The target is a DUF370 domain-containing protein from Fusobacterium.

Target sequence: MYIYLEDEKIVSGKKIVAIIDYIHLNSEENREFLENEKKFKKIINLAPGSEKSAVITEDIIYFTSYALSTLIRRGNEYFRLSGGKNE

Starting nanobody, numbered sequentially along the chain: EVQLVESGGRLVRTGGSLRLSCAASGFTRSIDYIGWFRQAPGKEREVVAAINTIFDIPTHASFVKGRFTISRDNAKNTVYLQMNSLKPEDTAVYYCAARNIDSPSSLWDMDYWGQGTQVTVSS

Computed backbone of the complex, before any changes:
């Protein structure tokens, strides 16, 4: 599985730690996790002001304008076009 | 009540420097952006710089080109705009503004506004 972000960035699903809806980043459930993650990771905001998801990888936290469902749908489209028909 | 109080606006000469401050208080909801906007006479209000408060990531408008730097002092709930190499085109009322994290996804549609502080750059 691959996640496709703005500026032609591609993230392997194997490197993804979490994908979190942007509006839940300050929730009690996520606060301690995010504080720990940001200590050790570079943060790249691909969509200032239009953030919909945070994609947390082993090395980098991305803010993106794409919702989780959009990211998954785009990854499946690229998989199909690369000759990976599921038949 | 949310209050954003700007200070530091004054008259300066071209090439001069100025530091604006915004004292923020009274937030009862999570904020994802706080920053600076400006409005010159006869023009629409525009973003100058903003900080995403979740990870403290600044964003600056392209027209400032490294002349302005936004920063935040979390201990004092204060946001600053350092303005260097000032030009007459920077003359405007500067507003501090903040956005709730759960606001609609409209770009720079801020929920809270200060009253503004006047910056005038003379030639």
């Amino acid at each position: 599985m691959y996640i496709y972000l703005e500026d032609e960035k591609i993230v392997s699903g194997k490197k993804i730690v979490a994908i979190i809806d942007y509006i839940h980043l300050n929730s009690e459930e996520n606060r301690e996790f995010l504080e720990n993650e940001k200590k050790f990771k570079k943060i790249i905001n691909l969509a200032p002001g239009s953030e919909k998801s945070a994609v947390i990888t082993e090395d980098i936290i991305y803010f993106t304008s794409y919702a989780l469902s959009t990211l998954i749908r785009r990854g499946n489209e690229y998989f199909r076009l690369s000759g990976g028909k599921n038949e | 009540e949310v209050q954003l109080v700007e200070s530091g606006g004054r008259l300066v000469r071209t090439g001069g420097s100025l530091r604006l401050s915004c004292a923020a208080s009274g937030f009862t909801r999570s904020i994802d952006y706080i920053g600076w906007f400006r409005q010159a006479p006869g023009k629409e209000r525009e973003v100058v710089a903003a900080i995403n408060t979740i990870f403290d990531i600044p964003t600056h408008a392209s027209f400032v080109k490294g002349r302005f730097t936004i920063s935040r002092d979390n201990a004092k709930n204060t946001v600053y705009l350092q303005m260097n190499s000032l030009k007459p085109e920077d003359t405007a009322v500067y507003y501090c503004a903040a956005r709730n994290i759960d606001s609609p996804s409209s770009l720079w549609d801020m929920d809270y506004w200060g009253q503004g502080t006047q910056v005038t750059v003379s030639s």

Every structure and effect described here is predicted, and nothing rests on measured binding.

## Step 1: I54→L

Should we worry that I54→L, in the binder's CDR2, might wreck binding? No, the prediction stays about level. Like isoleucine, leucine rests against target Y22 and L25 while its backbone hydrogen-bonds to target K38. It also reaches target N26, with no apparent net benefit. The starting design remains the running best.

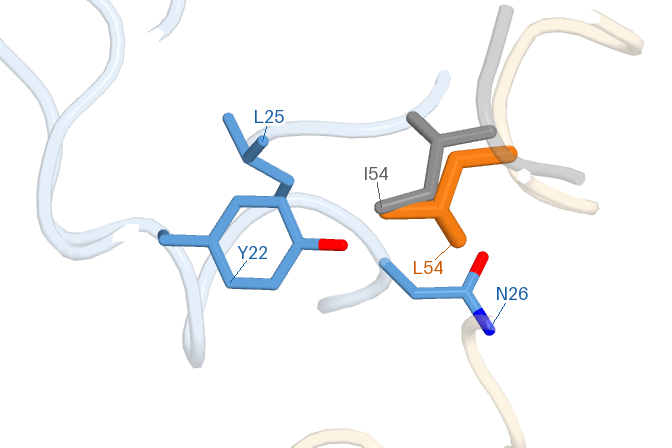
I54→L beside target Y22, L25 and N26, with the old side chain gray, the new one orange and target residues blue. Dashes in these pictures mark polar contacts in a single prediction; the text goes by what most predictions agree on, which may be fewer bonds.

## Step 2: D102→S

What happens when the binder's CDR3 carries D102→S? Predicted binding improves, making this the running best. Aspartate only grazes target I23, and serine has no lasting contact, so direct contacts don't explain the gain. Removing a charge near a hydrophobic residue may help.

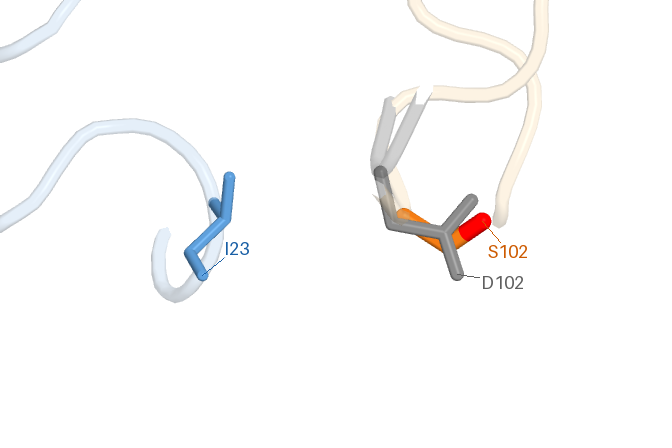
D102→S beside target I23.

## Step 3: N52→I

Does N52→I in CDR2 improve the fit? No, predicted binding is far worse. The binder's asparagine hydrogen-bonds to target Y22, which an isoleucine side chain cannot do. The variant has no reliable bound structure, so a need for that polar contact is only an inference.

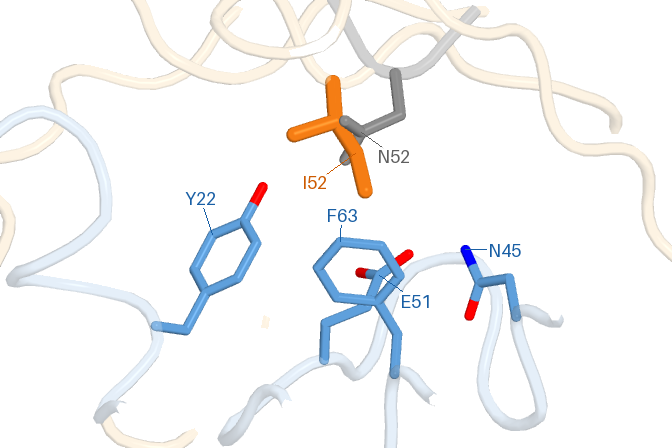
N52→I with target Y22, N45, E51 and F63.

## Step 4: F55→V

Is there reason to fear F55→V in CDR2? No, it is predicted to enhance binding, and it joins the running best. Phenylalanine lies against target K38, I43, I61 and F63, while valine keeps just I43 and F63. A compact hydrophobic group may sit more comfortably on this patch than a ring, even though it touches less.

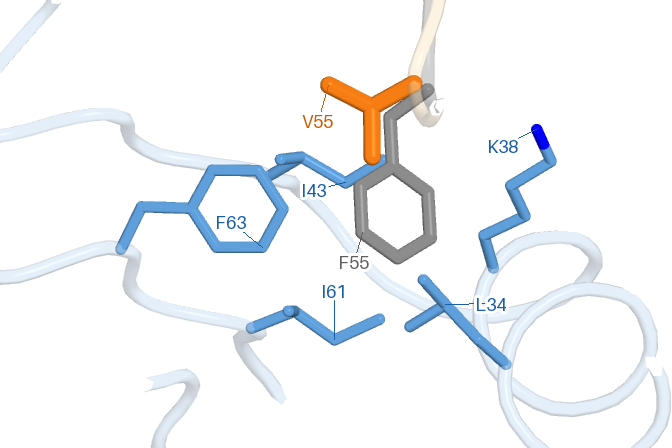
F55→V with target L34, K38, I43, I61 and F63.

## Step 5: T59→L

How does binding respond to T59→L in CDR2? It is predicted to deteriorate sharply. Both side chains meet target P48, but with leucine present, binder W108 loses that proline and binder R29 loses target R31. Leucine's shape may disturb how the other loops settle.

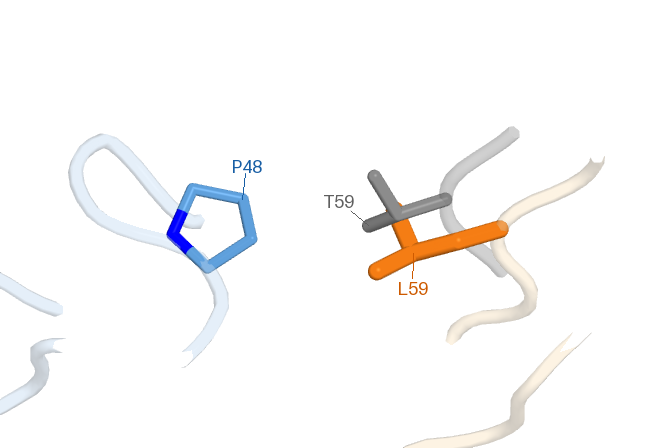
T59→L beside target P48.

## Step 6: L107→S

Does L107→S in CDR3 make the surfaces more complementary? No, predicted binding is essentially unchanged, and the running best keeps leucine. Leucine leans on target G49, whereas serine just brushes G49 and S50, suggesting that this packing contributes little.

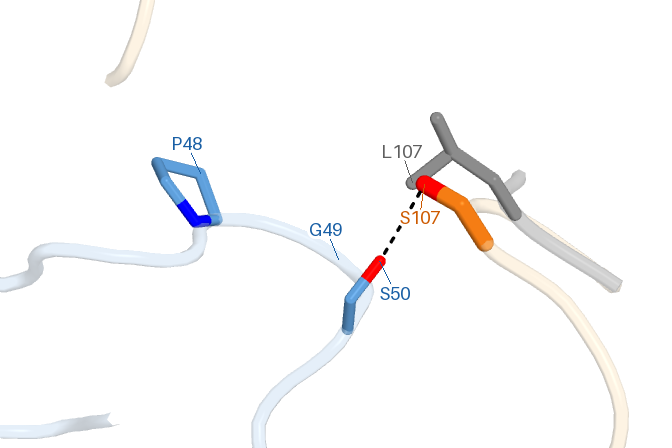
L107→S with target P48, G49 and S50.

## Step 7: R29→K

Could R29→K in CDR1 spoil binding? It seems to leave predicted binding alone, and is not carried forward. Lysine preserves the positive charge and the packing against target R31. The hydrogen bond from the binder's backbone to that residue disappears at little apparent cost.

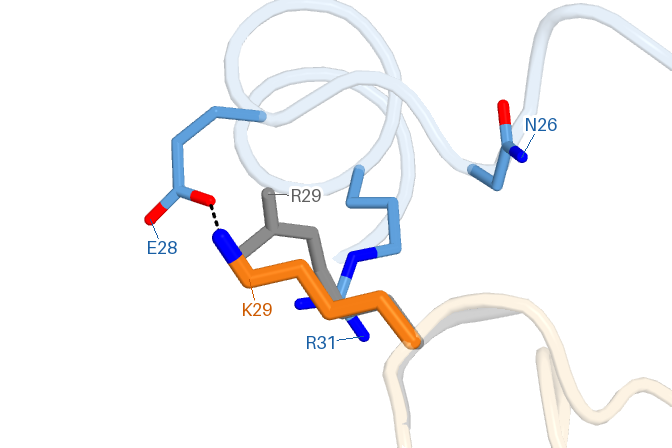
R29→K with target N26, E28 and R31.

## Step 8: Y33→F

What does Y33→F in CDR1 do to binding? The prediction gets much worse. The binder's tyrosine hydrogen-bonds to target N45, E51 and the backbone of G49. Phenylalanine, which lacks only the hydroxyl, loses those bonds and retains just the packing on target E51. That points to the hydroxyl as an anchor.

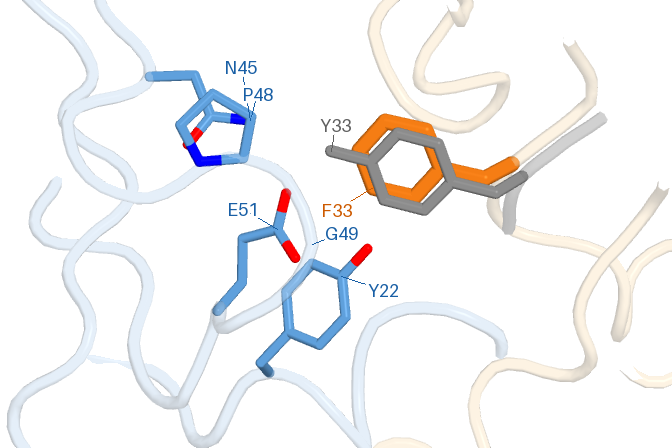
Y33→F with target Y22, N45, P48, G49 and E51.

## Step 9: I54→R

Does I54→R suit the target better? No, predicted binding falls steeply, and the variant cannot be placed with confidence. In the running best, isoleucine nestles against target Y22, L25 and R31. Arginine would bring a long, positive side chain to a partly hydrophobic patch near target R31 and K38, plausibly a mismatch in both shape and charge.

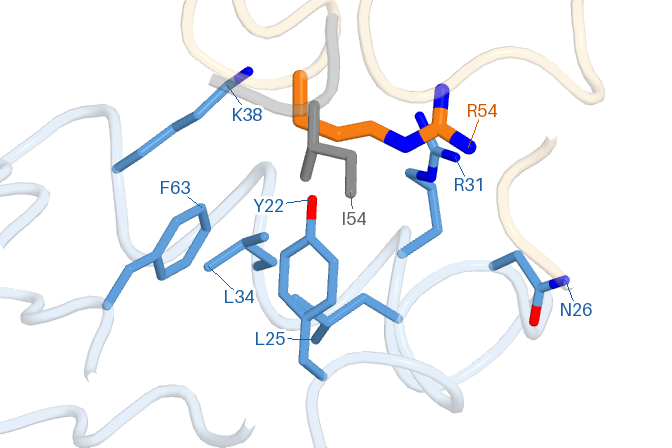
I54→R laid onto the earlier design's pose, with target Y22, L25, N26, R31, L34, K38 and F63.

## Step 10: I54→L/I57→W

Should pairing I54→L/I57→W in CDR2 make us nervous? No, binding is expected to strengthen, and both swaps enter the running best. Leucine gives up target Y22 for L34 and F63, keeping L25, R31 and the backbone bond to K38. At binder position 57, isoleucine touches only target I43, while tryptophan spreads along the strand over I43, I44 and N45.

The broader coverage may explain the gain. I54→L alone is neutral in step 1, but the background differs and tryptophan is never tested alone, so the credit stays with the pair.

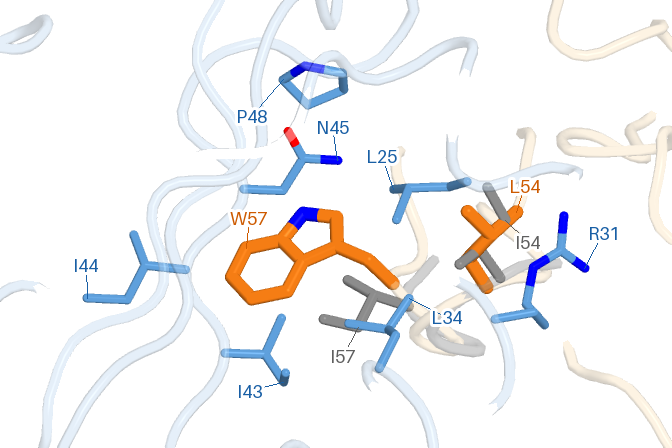
I54→L/I57→W with target L25, R31, L34, I43, I44, N45 and P48.

## Step 11: V55→D/S102→T

What happens when the binder carries V55→D/S102→T? Predicted binding is far poorer, with no trustworthy bound arrangement. Valine sits on hydrophobic target I43 and F63, while serine now skims target I23. The cost of burying a carboxylate makes aspartate the likelier culprit, though the swaps are not tested separately.

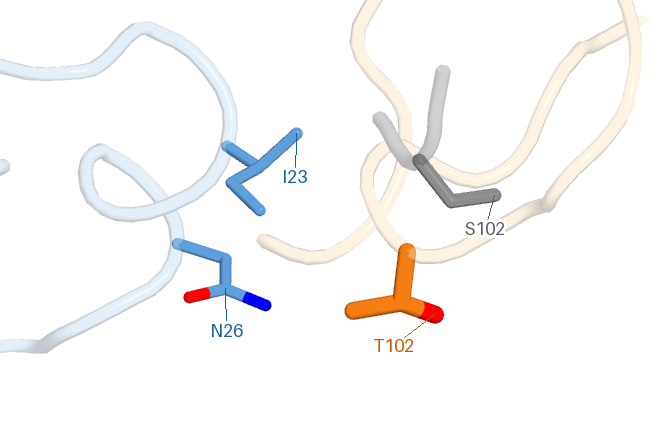
S102→T laid onto the earlier design's pose, with target I23 and N26.

## Step 12: R29→Y/N52→H

Does R29→Y/N52→H tighten the interface? No, modelled binding worsens greatly. Tyrosine keeps arginine's contact with target N26 and R31 but drops S27 and E28. Histidine still hydrogen-bonds to target Y22, yet lacks the bond asparagine now makes to E51. It also meets target F63, which binder L54 loses. Either swap could be responsible.

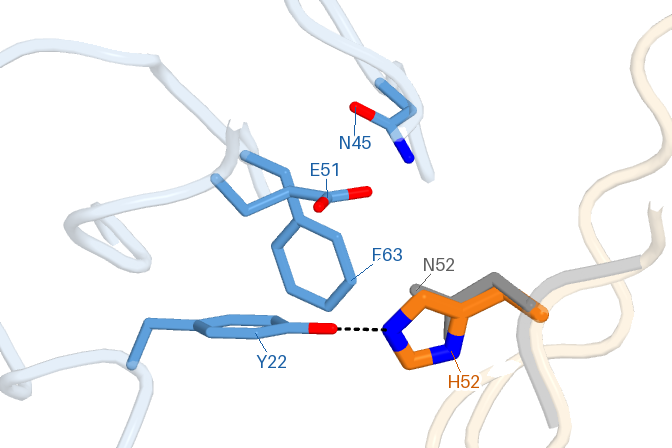
N52→H with target Y22, N45, E51 and F63.

## Step 13: R29→K/Y33→N

Is R29→K/Y33→N a risk to binding? Yes, a large loss is predicted, and no dependable complex emerges. Binder R29 normally lies along target N26 to E28 and R31, and lysine is tolerated there in step 7. Suspicion therefore leans, without proof, toward asparagine, which is probably too short to reproduce tyrosine's bonds to target N45, G49 and E51.

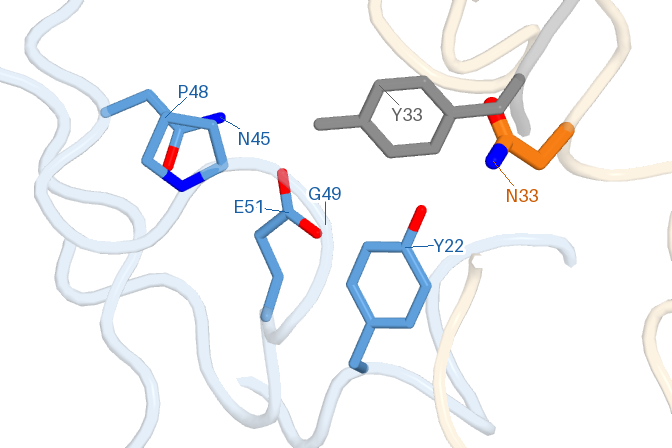
Y33→N with target Y22, N45, P48, G49 and E51.

## Step 14: I101→V

Where does I101→V in CDR3 leave binding? Much weaker, by prediction. Isoleucine spans target Y22, I23, L25 and N26, while valine, a carbon shorter, reaches only Y22 and I23. Binder L54 also loses target F63. The extra reach appears to matter for seating the binder on this helix.

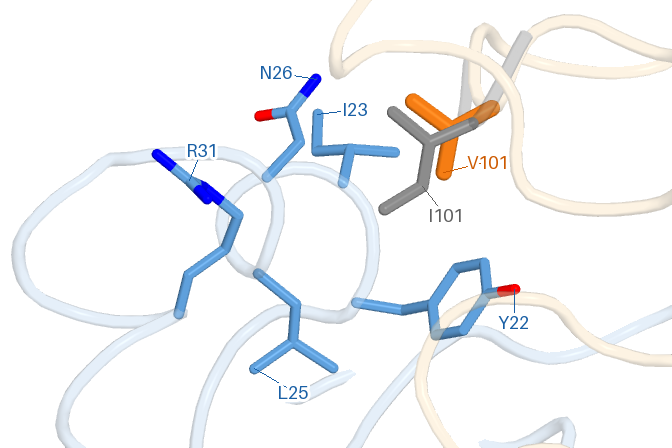
I101→V with target Y22, I23, L25, N26 and R31.

## Step 15: Y33→F

Does Y33→F improve complementarity now that the binder has L54 and W57? No, predicted binding is again far worse. This time the ring keeps its packing on target P48, G49 and E51, but the hydrogen bonds vanish, and binder W108 comes away from target P48 and G49. Ring packing apparently cannot stand in for the hydroxyl.

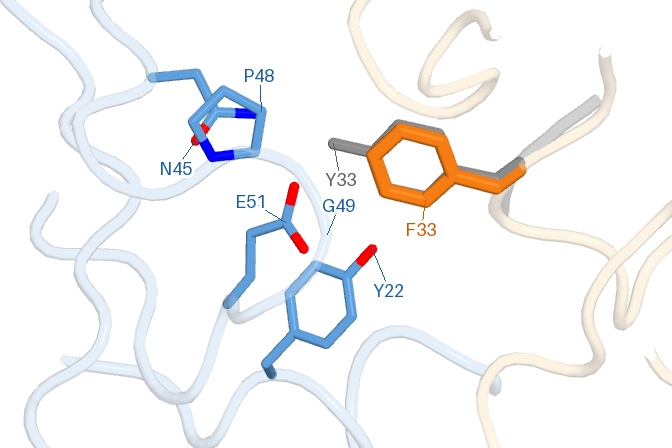
Y33→F among target Y22, N45, P48, G49 and E51.

## Step 16: T59→Y/I101→R

Should we be wary of T59→Y/I101→R? Yes, binding is predicted to worsen, so the running best stands. Tyrosine, like threonine, touches target P48. Arginine keeps target Y22 and I23 and hydrogen-bonds to the I23 backbone, but gives up L25 and N26. Elsewhere, binder D56 gains a salt bridge to target K38, while binder N52 loses its bond to target E51. The decline can't be assigned to either swap alone.

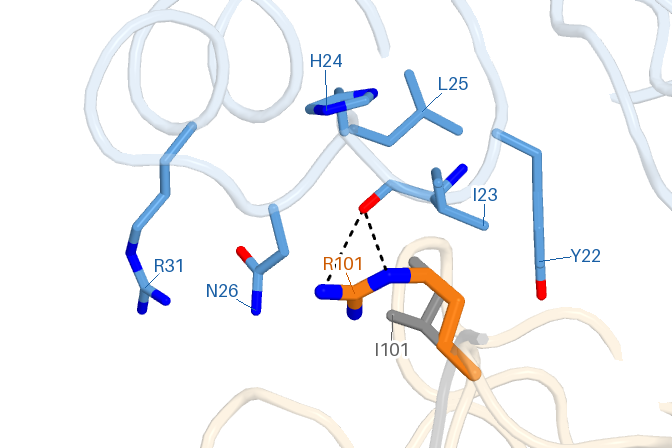
I101→R with target Y22, I23, H24, L25, N26 and R31.

## What this target wants

The best design in the series comes from step 10 and carries I54→L/F55→V/I57→W/D102→S. Its predicted binding is far better than the start's, and its interface is modelled with confidence.

Final sequence: EVQLVESGGRLVRTGGSLRLSCAASGFTRSIDYIGWFRQAPGKEREVVAAINTLVDWPTHASFVKGRFTISRDNAKNTVYLQMNSLKPEDTAVYYCAARNISSPSSLWDMDYWGQGTQVTVSS

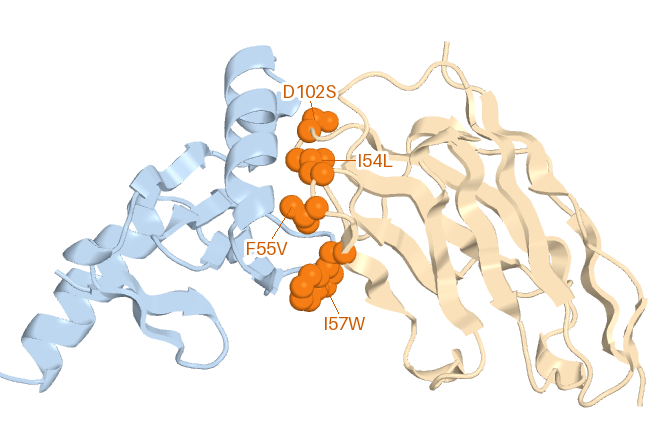
The final complex, with the target pale blue, the binder pale orange and side chains that differ from the start as orange spheres.

The predictions favor a polar core: binder Y33 with its hydroxyl bonded to target N45, G49 and E51, and a small amide at binder N52 linking target Y22 and E51. Binder R99 adds a salt bridge to target E51, and binder D32 and W108 also make contact, though none of these three is varied.

Around that core, they favor well-fitted hydrophobic groups: binder I101 against target Y22, I23, L25 and N26, a compact V55 on target I43 and F63, and the L54/W57 pair covering the target's helices and strands. Binder position 59 does best as threonine, and 102 prefers serine to aspartate. Position 107 tolerates serine, and 29 tolerates lysine in an earlier background.

The predictions argue against removing binder Y33's hydroxyl, shortening I101, or placing isoleucine at 52, leucine at 59 or arginine at 54. Charges at binder positions 55 and 101 also look unfavorable, although that evidence comes only from paired swaps.